# Fitting a nanobody to a bacterial four-helix bundle

A binder to this site on a bacterial four-helix bundle protein faced a mixed chemical problem. Methionine, leucine and tyrosine side chains offered nonpolar surface to cover, but they lay among charged residues, which are costly to bury without polar partners. Beside the helices, an N-terminal loop exposed backbone groups available for hydrogen bonding.

Target sequence: MKINKLEDIEAWQRARKLVQEIYRITARDGFSKDFGLRDQIRRAAVSIMSSIAEGFGRRSNREFANFLNYSHGSTAEVQSHFYVALDQSYIEKKTFNSLYKQCDEISRMVLSLSKYLRKK

Starting nanobody: QVQLQESGGGLVQAGGSLRLSCAASGNDDDLDLMGWYRQAPGKEREFVAAIFSDGITTYADSVKGRFTISRDNAKNTVYLQMNSLKPEDTAVYYCASLITLYWGQGTQVTVSS

Folding the sequences together gives this model.
Amino acid sequence: MKINKLEDIEAWQRARKLVQEIYRITARDGFSKDFGLRDQIRRAAVSIMSSIAEGFGRRSNREFANFLNYSHGSTAEVQSHFYVALDQSYIEKKTFNSLYKQCDEISRMVLSLSKYLRKK
Amino acid sequence: QVQLQESGGGLVQAGGSLRLSCAASGNDDDLDLMGWYRQAPGKEREFVAAIFSDGITTYADSVKGRFTISRDNAKNTVYLQMNSLKPEDTAVYYCASLITLYWGQGTQVTVSS
């Protein structure tokens, strides 16, 4: 494994881009005025990044793998919030599908890395 | 450990095409996400394209519609078909295993105007 710094983790890079997009869409129109959902989804999205970062800062592969699983959980929470945003018409179906797919890709990446670390 | 071997680079005129190949070895967890980065002289390495083992792809905006990433899981080989090449595409292209971050040695692509 050639990961030497946090920024080398591709899942973290993609999570960073997802968080940027979530902050952008939650700052617009009616979504920005739904403080409860806005704050919930922003917090869950940031947790994807922070769980990866905290796991990377740990001294063992097992601890790192555990935090990657927490990041996966935060990704699923964000996807659940996207359904609420879709049902309230805060986002269009095309946007929902794109963001949902980005979450699936991040989830797959953190689980694949977690599995690699547990075999070590 | 992952070993990556790129091939297919070269000199091509603007508007032309090249196909890069990357032969990989490693376990399935390491190879689930494969991709290409490139580095032009004096610039930082930048993302080009990636592909999961089930064929799901991601592209940088600068290459969408011109480049196509594909893979052959039976051969553990990833391909980058580069069409409508521009001088701005000139770089060393690196194959990568992106779950655990392994790099190939790079292959030079030079697009003349």
């Amino acid at each position: 494994m050639k990961i030497n710094k946090l920024e080398d983790i591709e899942a973290w890079q993609r999570a960073r881009k997802l968080v940027q997009e979530i902050y952008r869409i939650t700052a617009r129109d009616g979504f920005s005025k739904d403080f409860g959902l806005r704050d919930q989804i922003r917090r869950a999205a940031v947790s994807i990044m922070s769980s990866i970062a905290e796991g990377f800062g740990r001294r063992s592969n097992r601890e790192f793998a555990n935090f990657l699983n927490y990041s996966h959980g935060s990704t699923a929470e964000v996807q659940s919030h996207f359904y609420v945003a879709l049902d309230q018409s805060y986002i269009e179906k095309k946007t929902f599908n794109s963001l949902y797919k980005q979450c699936d890709e991040i989830s797959r990446m953190v689980l694949s890395l977690s599995k690699y670390l547990r075999k070590k | 450990q992952v070993q990556l071997q790129e091939s297919g680079g070269g000199l091509v005129q603007a508007g032309g095409s090249l196909r890069l190949s990357c032969a990989a070895s490693g376990n399935d967890d390491d190879l689930d996400l494969m991709g290409w980065y490139r580095q032009a002289p004096g610039k930082e390495r930048e993302f080009v394209a990636a592909i999961f083992s089930d064929g799901i792809t991601t592209y940088a905006d600068s290459v969408k519609g011109r480049f196509t990433i594909s893979r052959d899981n039976a051969k553990n080989t990833v391909y980058l078909q580069m069409n409508s090449l521009k001088p701005e595409d000139t770089a060393v292209y690196y194959c990568a295993s992106l779950i655990t971050l392994y790099w190939g040695q790079g292959t030079q692509v030079t697009v003349s105007s």

Residues are numbered sequentially along each chain, not by an antibody scheme. All structures and outcomes were computed rather than measured, with each substitution's effect inferred from the predicted interface.

Initially, the binder's acidic first loop, CDR1, faced target Arg108, Ser112, Lys115, Tyr116 and Lys119. CDR2 lay near target Arg14, Glu105 and Arg108, while CDR3 spanned the N-terminal segment and the helical surface around target Leu113. Each round altered the best binder so far, called the parent.

## Round 1: Thr100Met

Thr100Met was predicted to bind far more loosely than the parent. In CDR3, threonine had rested against target Met1 and Tyr116, with its backbone hydrogen-bonded to that of Lys2. Methionine kept only the Tyr116 contact, and binder Tyr102 lost its hydrogen bond to the target's Met1 backbone. The longer side chain may have displaced the target's N-terminus. The parent was retained.

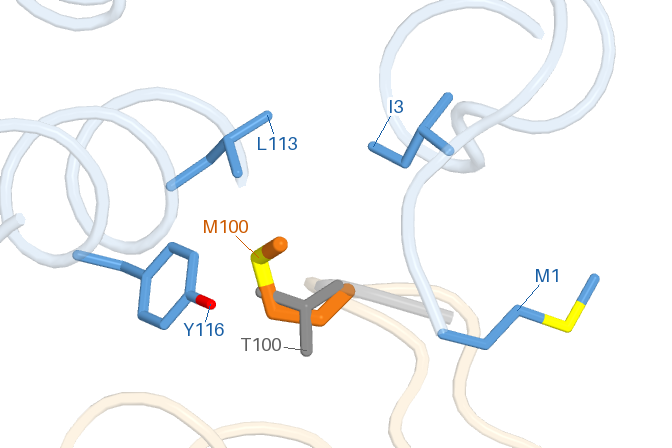
Thr100Met, with the old side chain in gray, the new one in orange, and target Met1, Ile3, Leu113 and Tyr116 in blue. Only one of the repeated predictions is pictured each time, with dashes for its possible hydrogen bonds; the description keeps to bonds found in a majority of the models.

## Round 2: Ser53Asn + Thr100Lys

Relative to the parent, Ser53Asn + Thr100Lys gave a much poorer predicted binder. Ser53 in CDR2 had hydrogen-bonded to target Arg108, and binder Thr100 had touched target Met1 and Tyr116. The variant could not be placed reliably, so its contacts offered no explanation. A charged lysine may have suited those largely nonpolar neighbours poorly, but neither substitution was isolated. Both were dropped.

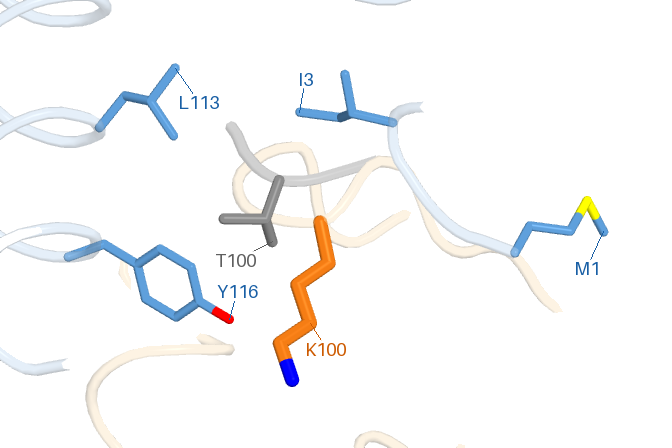
Thr100Lys beside target Met1, Ile3, Leu113 and Tyr116.

## Round 3: Asp30Glu + Thr100Ser

The Asp30Glu + Thr100Ser variant was predicted to bind better, and became the parent. Both new residues still touched target Tyr116, although serine gave up the contacts with Met1 and Lys2. Binder Asp29 gained packing against target Tyr116 and Lys119, and framework Phe47 met target Glu10. Losses included the salt bridge from binder Asp32 to target Arg108. Glutamate's extra reach may have settled CDR1 around the tyrosine, but the credit could not be assigned to either substitution.

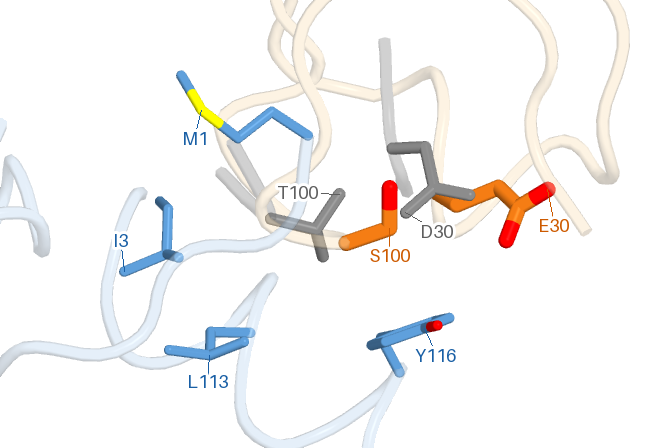
Asp30Glu + Thr100Ser with target Met1, Ile3, Leu113 and Tyr116.

## Round 4: Glu30Asp + Asp32Glu

The binder with Glu30Asp + Asp32Glu fell far short of the parent in predicted binding and was set aside. In CDR1, the shortened residue 30 only grazed target Tyr116, and binder Asp29 lost contact with that residue. Binder Glu32 traded a hydrogen bond to target Ser112 for a salt bridge to Arg108. Net charge was unchanged, suggesting that the placement of these acids mattered.

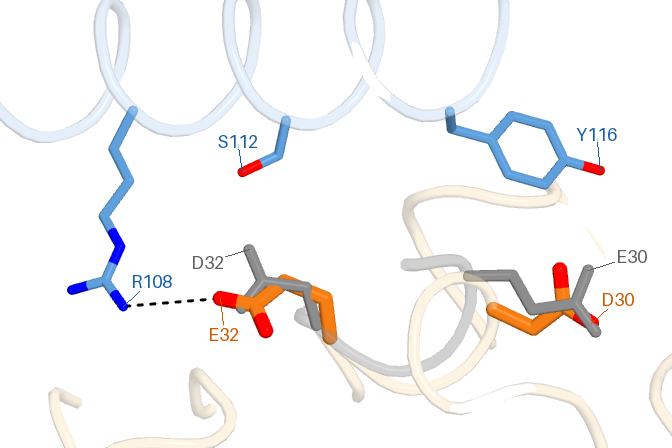
Glu30Asp + Asp32Glu near target Arg108, Ser112 and Tyr116.

## Round 5: Asp29Phe + Leu98Pro

The Asp29Phe + Leu98Pro variant was expected to bind much less avidly than the parent. Phenylalanine in CDR1 still lay against target Lys115, Tyr116 and Lys119, but could not replace aspartate's salt bridges to the lysines. In CDR3, proline largely surrendered leucine's contact with target Glu10. Lost charge pairing, proline's constraint on the backbone, or both could have been responsible. Neither substitution was kept.

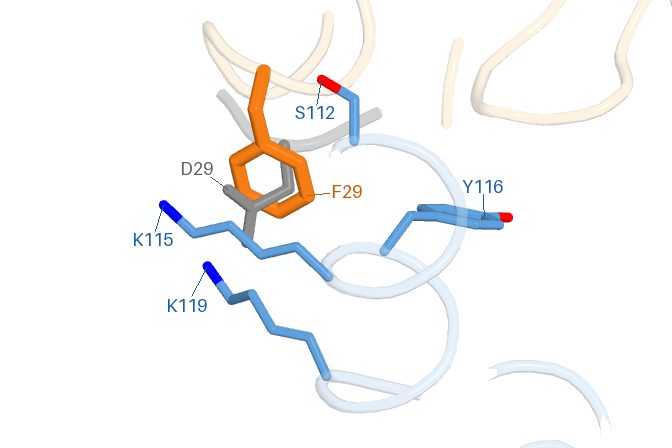
Asp29Phe among target Ser112, Lys115, Tyr116 and Lys119.

## Round 6: Ser100Thr + Leu101Ser

Ser100Thr + Leu101Ser was flagged by the prediction as probably tighter than the parent. Restored Thr100 recovered its packing against target Met1 and its backbone hydrogen bond with Lys2. Binder Leu101 had touched target Ile3 and paired with its backbone, whereas serine hydrogen-bonded to the backbone of Asp8. Binder Asn27 also reached target Tyr116, although Asp29 lost its salt bridge to target Lys115.

The threonine and its small polar neighbour may together have fitted the N-terminal segment better. Both were carried forward, leaving a parent that differed from the start by Asp30Glu + Leu101Ser.

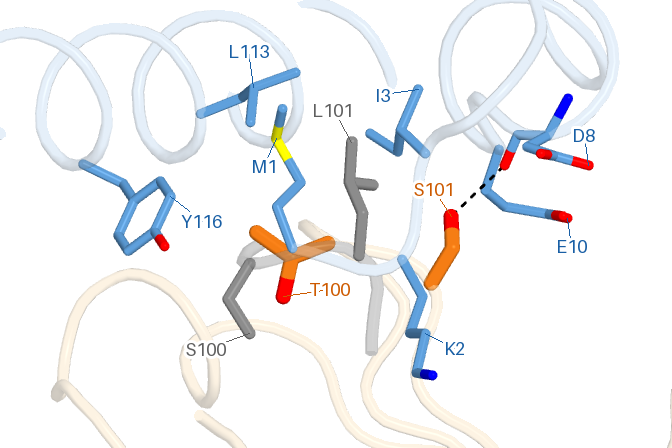
Ser100Thr + Leu101Ser with target Met1, Lys2, Ile3, Asp8, Glu10, Leu113 and Tyr116.

## Round 7: Ala50Gln

Relative to the parent, Ala50Gln made a better predicted binder and was adopted. Alanine in CDR2 had scarcely reached target Arg14, while glutamine hydrogen-bonded to both Arg14 and Glu105. Its amide can accept a hydrogen bond from arginine and donate one to glutamate, which plausibly explained the gain. Framework Tyr37 also acquired a hydrogen bond to target Arg14, while binder Ser53 lost its bond to target Arg108.

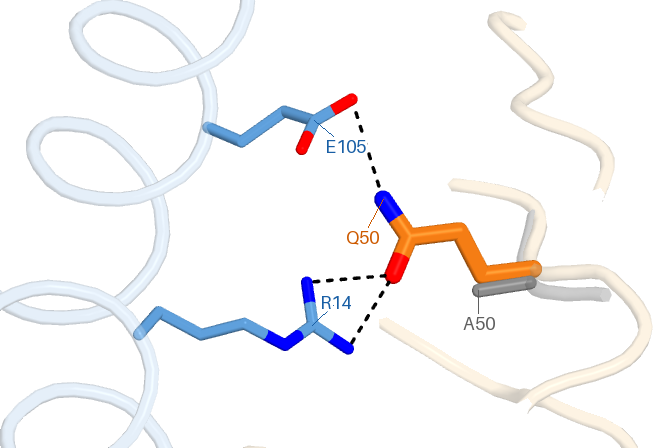
Ala50Gln beside target Arg14 and Glu105.

## Round 8: Ser101Val

The Ser101Val variant was predicted to bind about as well as the parent, which stayed in place. Valine exchanged serine's hydrogen bond to the target's Asp8 backbone for packing against Glu10, and binder Thr100 lost its backbone bond with target Lys2. The new packing may have offset these losses, and neither hydrogen bond appeared indispensable.

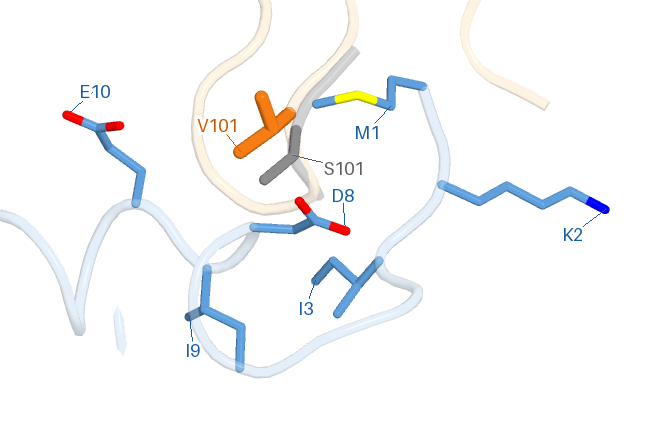
Ser101Val with target Met1, Lys2, Ile3, Asp8, Ile9 and Glu10.

## Round 9: Asp32Ser

The binder with Asp32Ser matched the parent in predicted binding. Serine preserved the hydrogen bond to target Ser112, though not the packing against it, and binder Asp29 no longer lay against target Lys115. A short hydrogen-bonding side chain therefore seemed sufficient at this CDR1 position, even without a negative charge. With no gain, Asp32 remained.

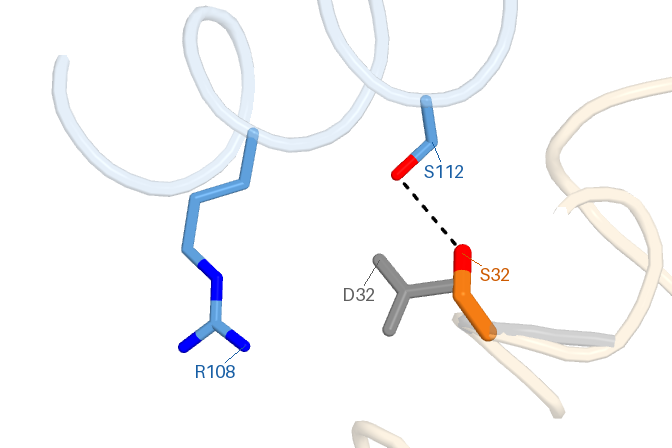
Asp32Ser near target Arg108 and Ser112.

## Round 10: Asp32Asn + Ile99Thr

The Asp32Asn + Ile99Thr variant was expected to bind far less avidly and was discarded. Asparagine kept the hydrogen bond to target Ser112. Ile99 in CDR3 had covered target Met109, Ser112 and Leu113, but threonine no longer reached Met109. Binder Gln50 and Phe52 also lost their contacts with target Glu105. Since position 32 had tolerated losing its charge, reduced nonpolar coverage at 99 was the likelier cause, though it was not tested alone.

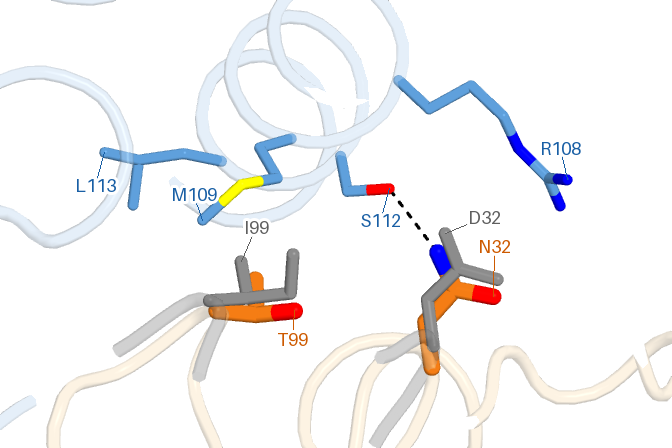
Asp32Asn + Ile99Thr with target Arg108, Met109, Ser112 and Leu113.

## Round 11: Asp54Gln + Tyr102Glu

Asp54Gln + Tyr102Glu was computed to bind much more loosely than the parent, which was kept. In CDR2, the salt bridge from residue 54 to target Arg108 became a hydrogen bond. In CDR3, Glu102 preserved tyrosine's contacts with target Met1 and Lys2, but binder Thr100 lost its backbone bond to Lys2. Weaker charge pairing or the missing aromatic ring may have outweighed new contacts made by binder Ser53 and Ser101.

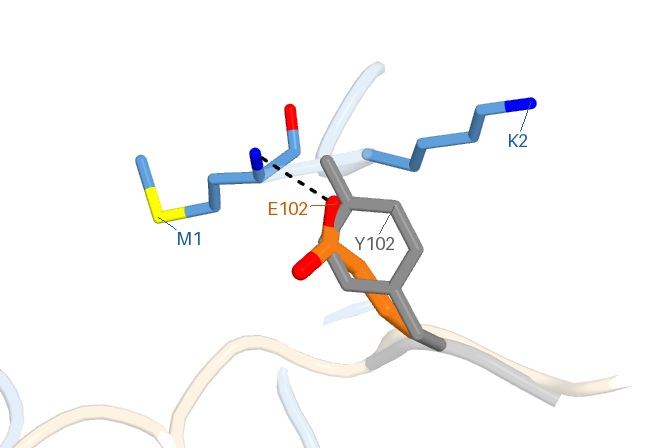
Tyr102Glu beside target Met1 and Lys2.

## Round 12: Gln50Ala + Ser101Gly

The binder with Gln50Ala + Ser101Gly was predicted to underperform the parent by a wide margin and was dropped. Alanine removed the hydrogen bonds to target Arg14 and Glu105, and framework Tyr37 also let go of Arg14. Glycine lost the bond to the target's Asp8 backbone and only brushed Lys2. This agreed with glutamine's benefit in round 7, although a more flexible CDR3 may have added to the loss.

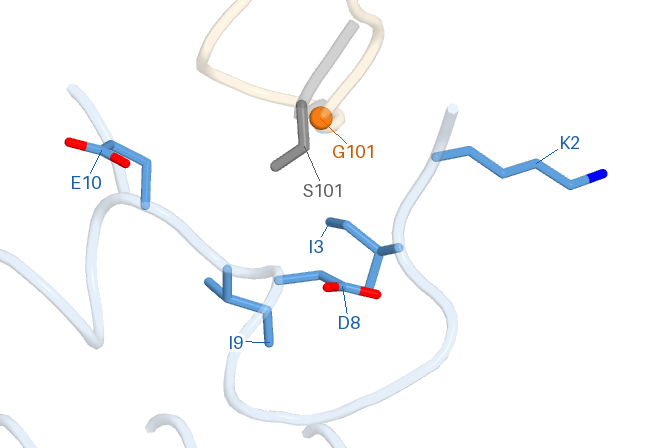
Ser101Gly with target Lys2, Ile3, Asp8, Ile9 and Glu10.

## Round 13: Phe52Tyr + Tyr102Ile

The Phe52Tyr + Tyr102Ile variant was predicted to bind far worse, leaving the parent unchanged. In CDR2, tyrosine still lay against target Arg108 but replaced packing against Glu105 with a hydrogen bond. Isoleucine in CDR3 kept contact with target Lys2 while losing both the packing and the hydrogen bond at Met1. Either substitution could have contributed, and the new hydrogen bond evidently did not compensate.

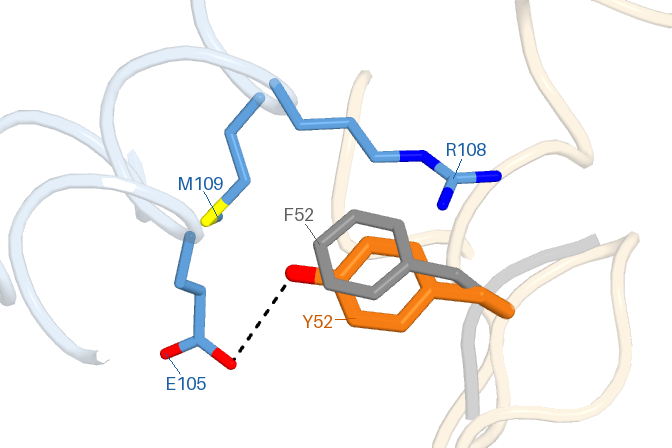
Phe52Tyr near target Glu105, Arg108 and Met109.

## Round 14: Glu30Asp + Ser101Gly

The binder with Glu30Asp + Ser101Gly underperformed the parent in the prediction and was not kept. Asp30 still touched target Tyr116, but its CDR1 neighbours Asn27 and Asp29 no longer did. Glycine again lost the hydrogen bond to the target's Asp8 backbone. As in round 4, shortening residue 30 coincided with less packing around the tyrosine, although a second substitution again obscured the cause.

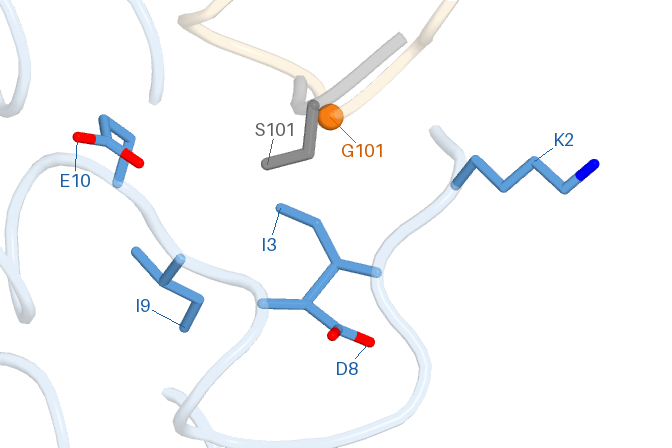
Ser101Gly beside target Lys2, Ile3, Asp8, Ile9 and Glu10.

## Round 15: Phe52Tyr

The Phe52Tyr variant was expected to bind less avidly than the parent, so phenylalanine stayed. Tyrosine retained contact with target Arg108 but lost the packing against Glu105, this time without gaining a hydrogen bond. Binder Thr57 and Thr58 lost their bonds to target Lys101, suggesting that the added hydroxyl shifted CDR2. The larger decline in round 13 implied that Tyr102Ile had carried a further cost there.

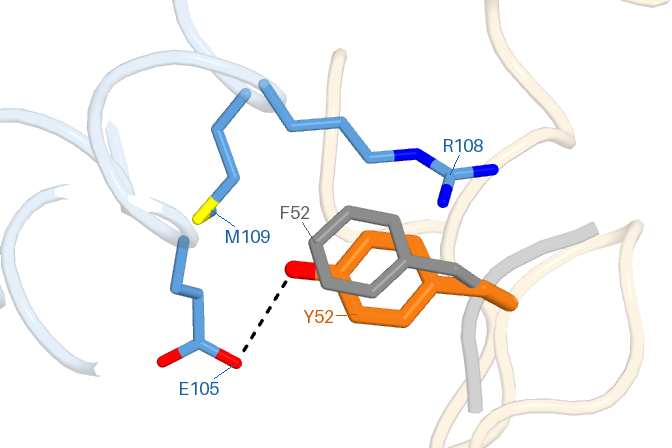
Phe52Tyr with target Glu105, Arg108 and Met109.

## Round 16: Thr58Tyr + Thr100Trp

Thr58Tyr + Thr100Trp was predicted to bind far more loosely than the parent and was rejected. In CDR2, tyrosine replaced threonine's hydrogen bonds to target Lys101 and Glu105 with packing, and binder Gln50 also lost its bond to Glu105. Tryptophan touched target Leu113 and Tyr116 but abandoned Met1 and Lys2. Either large ring may have disturbed a site better suited to a small side chain.

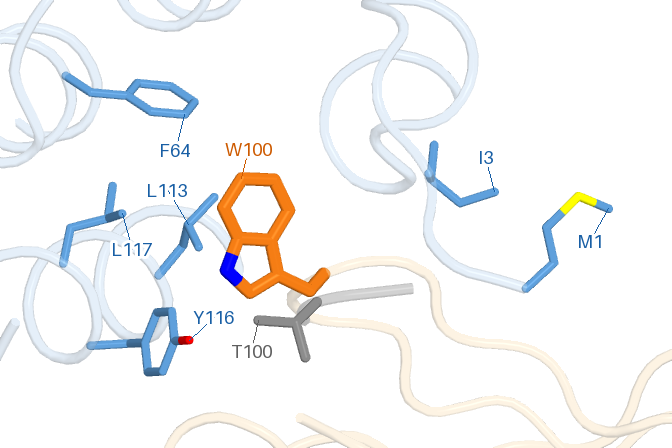
Thr100Trp among target Met1, Ile3, Phe64, Leu113, Tyr116 and Leu117.

## What the predictions favored

The best design was the parent established in round 7. It carried Asp30Glu + Ala50Gln + Leu101Ser, had a confidently modelled interface, and was predicted to bind far better than the starting nanobody.

Final sequence: QVQLQESGGGLVQAGGSLRLSCAASGNDDELDLMGWYRQAPGKEREFVAQIFSDGITTYADSVKGRFTISRDNAKNTVYLQMNSLKPEDTAVYYCASLITSYWGQGTQVTVSS

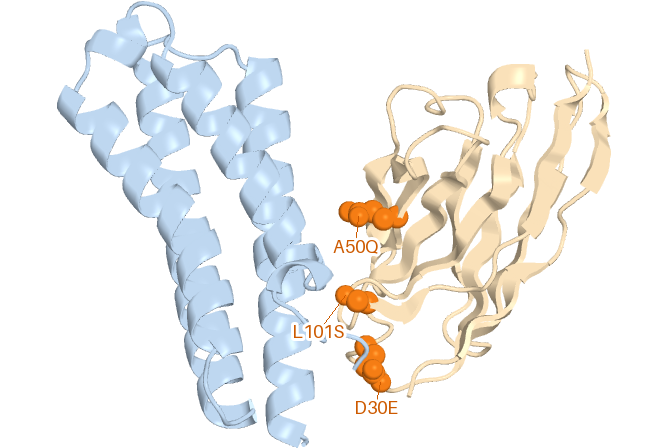
The final complex, with the target in pale blue, the binder in pale orange, and side chains that differ from the start as orange spheres.

Against the target's charged residues, the predictions favored polar partners of suitable length. The clearest case was binder Gln50, bridging target Arg14 and Glu105. Paired substitutions also supported, less directly, acids at binder positions 29 and 54 facing target Lys119 and Arg108, and threonine at 58 facing Lys101 and Glu105. At binder position 32, either aspartate or serine served target Ser112.

For packing, they favored binder Phe52 against target Glu105 and Arg108, binder Ile99 over target Met109 and Leu113, and binder Glu30 beside target Tyr116. Along the target's N-terminal segment, the preferred CDR3 had a small residue such as threonine at 100, serine or valine at 101, and tyrosine at 102.

The substitutions most clearly worth avoiding were Thr100Met and Phe52Tyr, each unfavorable alone. Evidence from pairs also argued against other large residues at 100, proline at 98, threonine at 99, glycine at 101, and removing the acids at 29 and 54.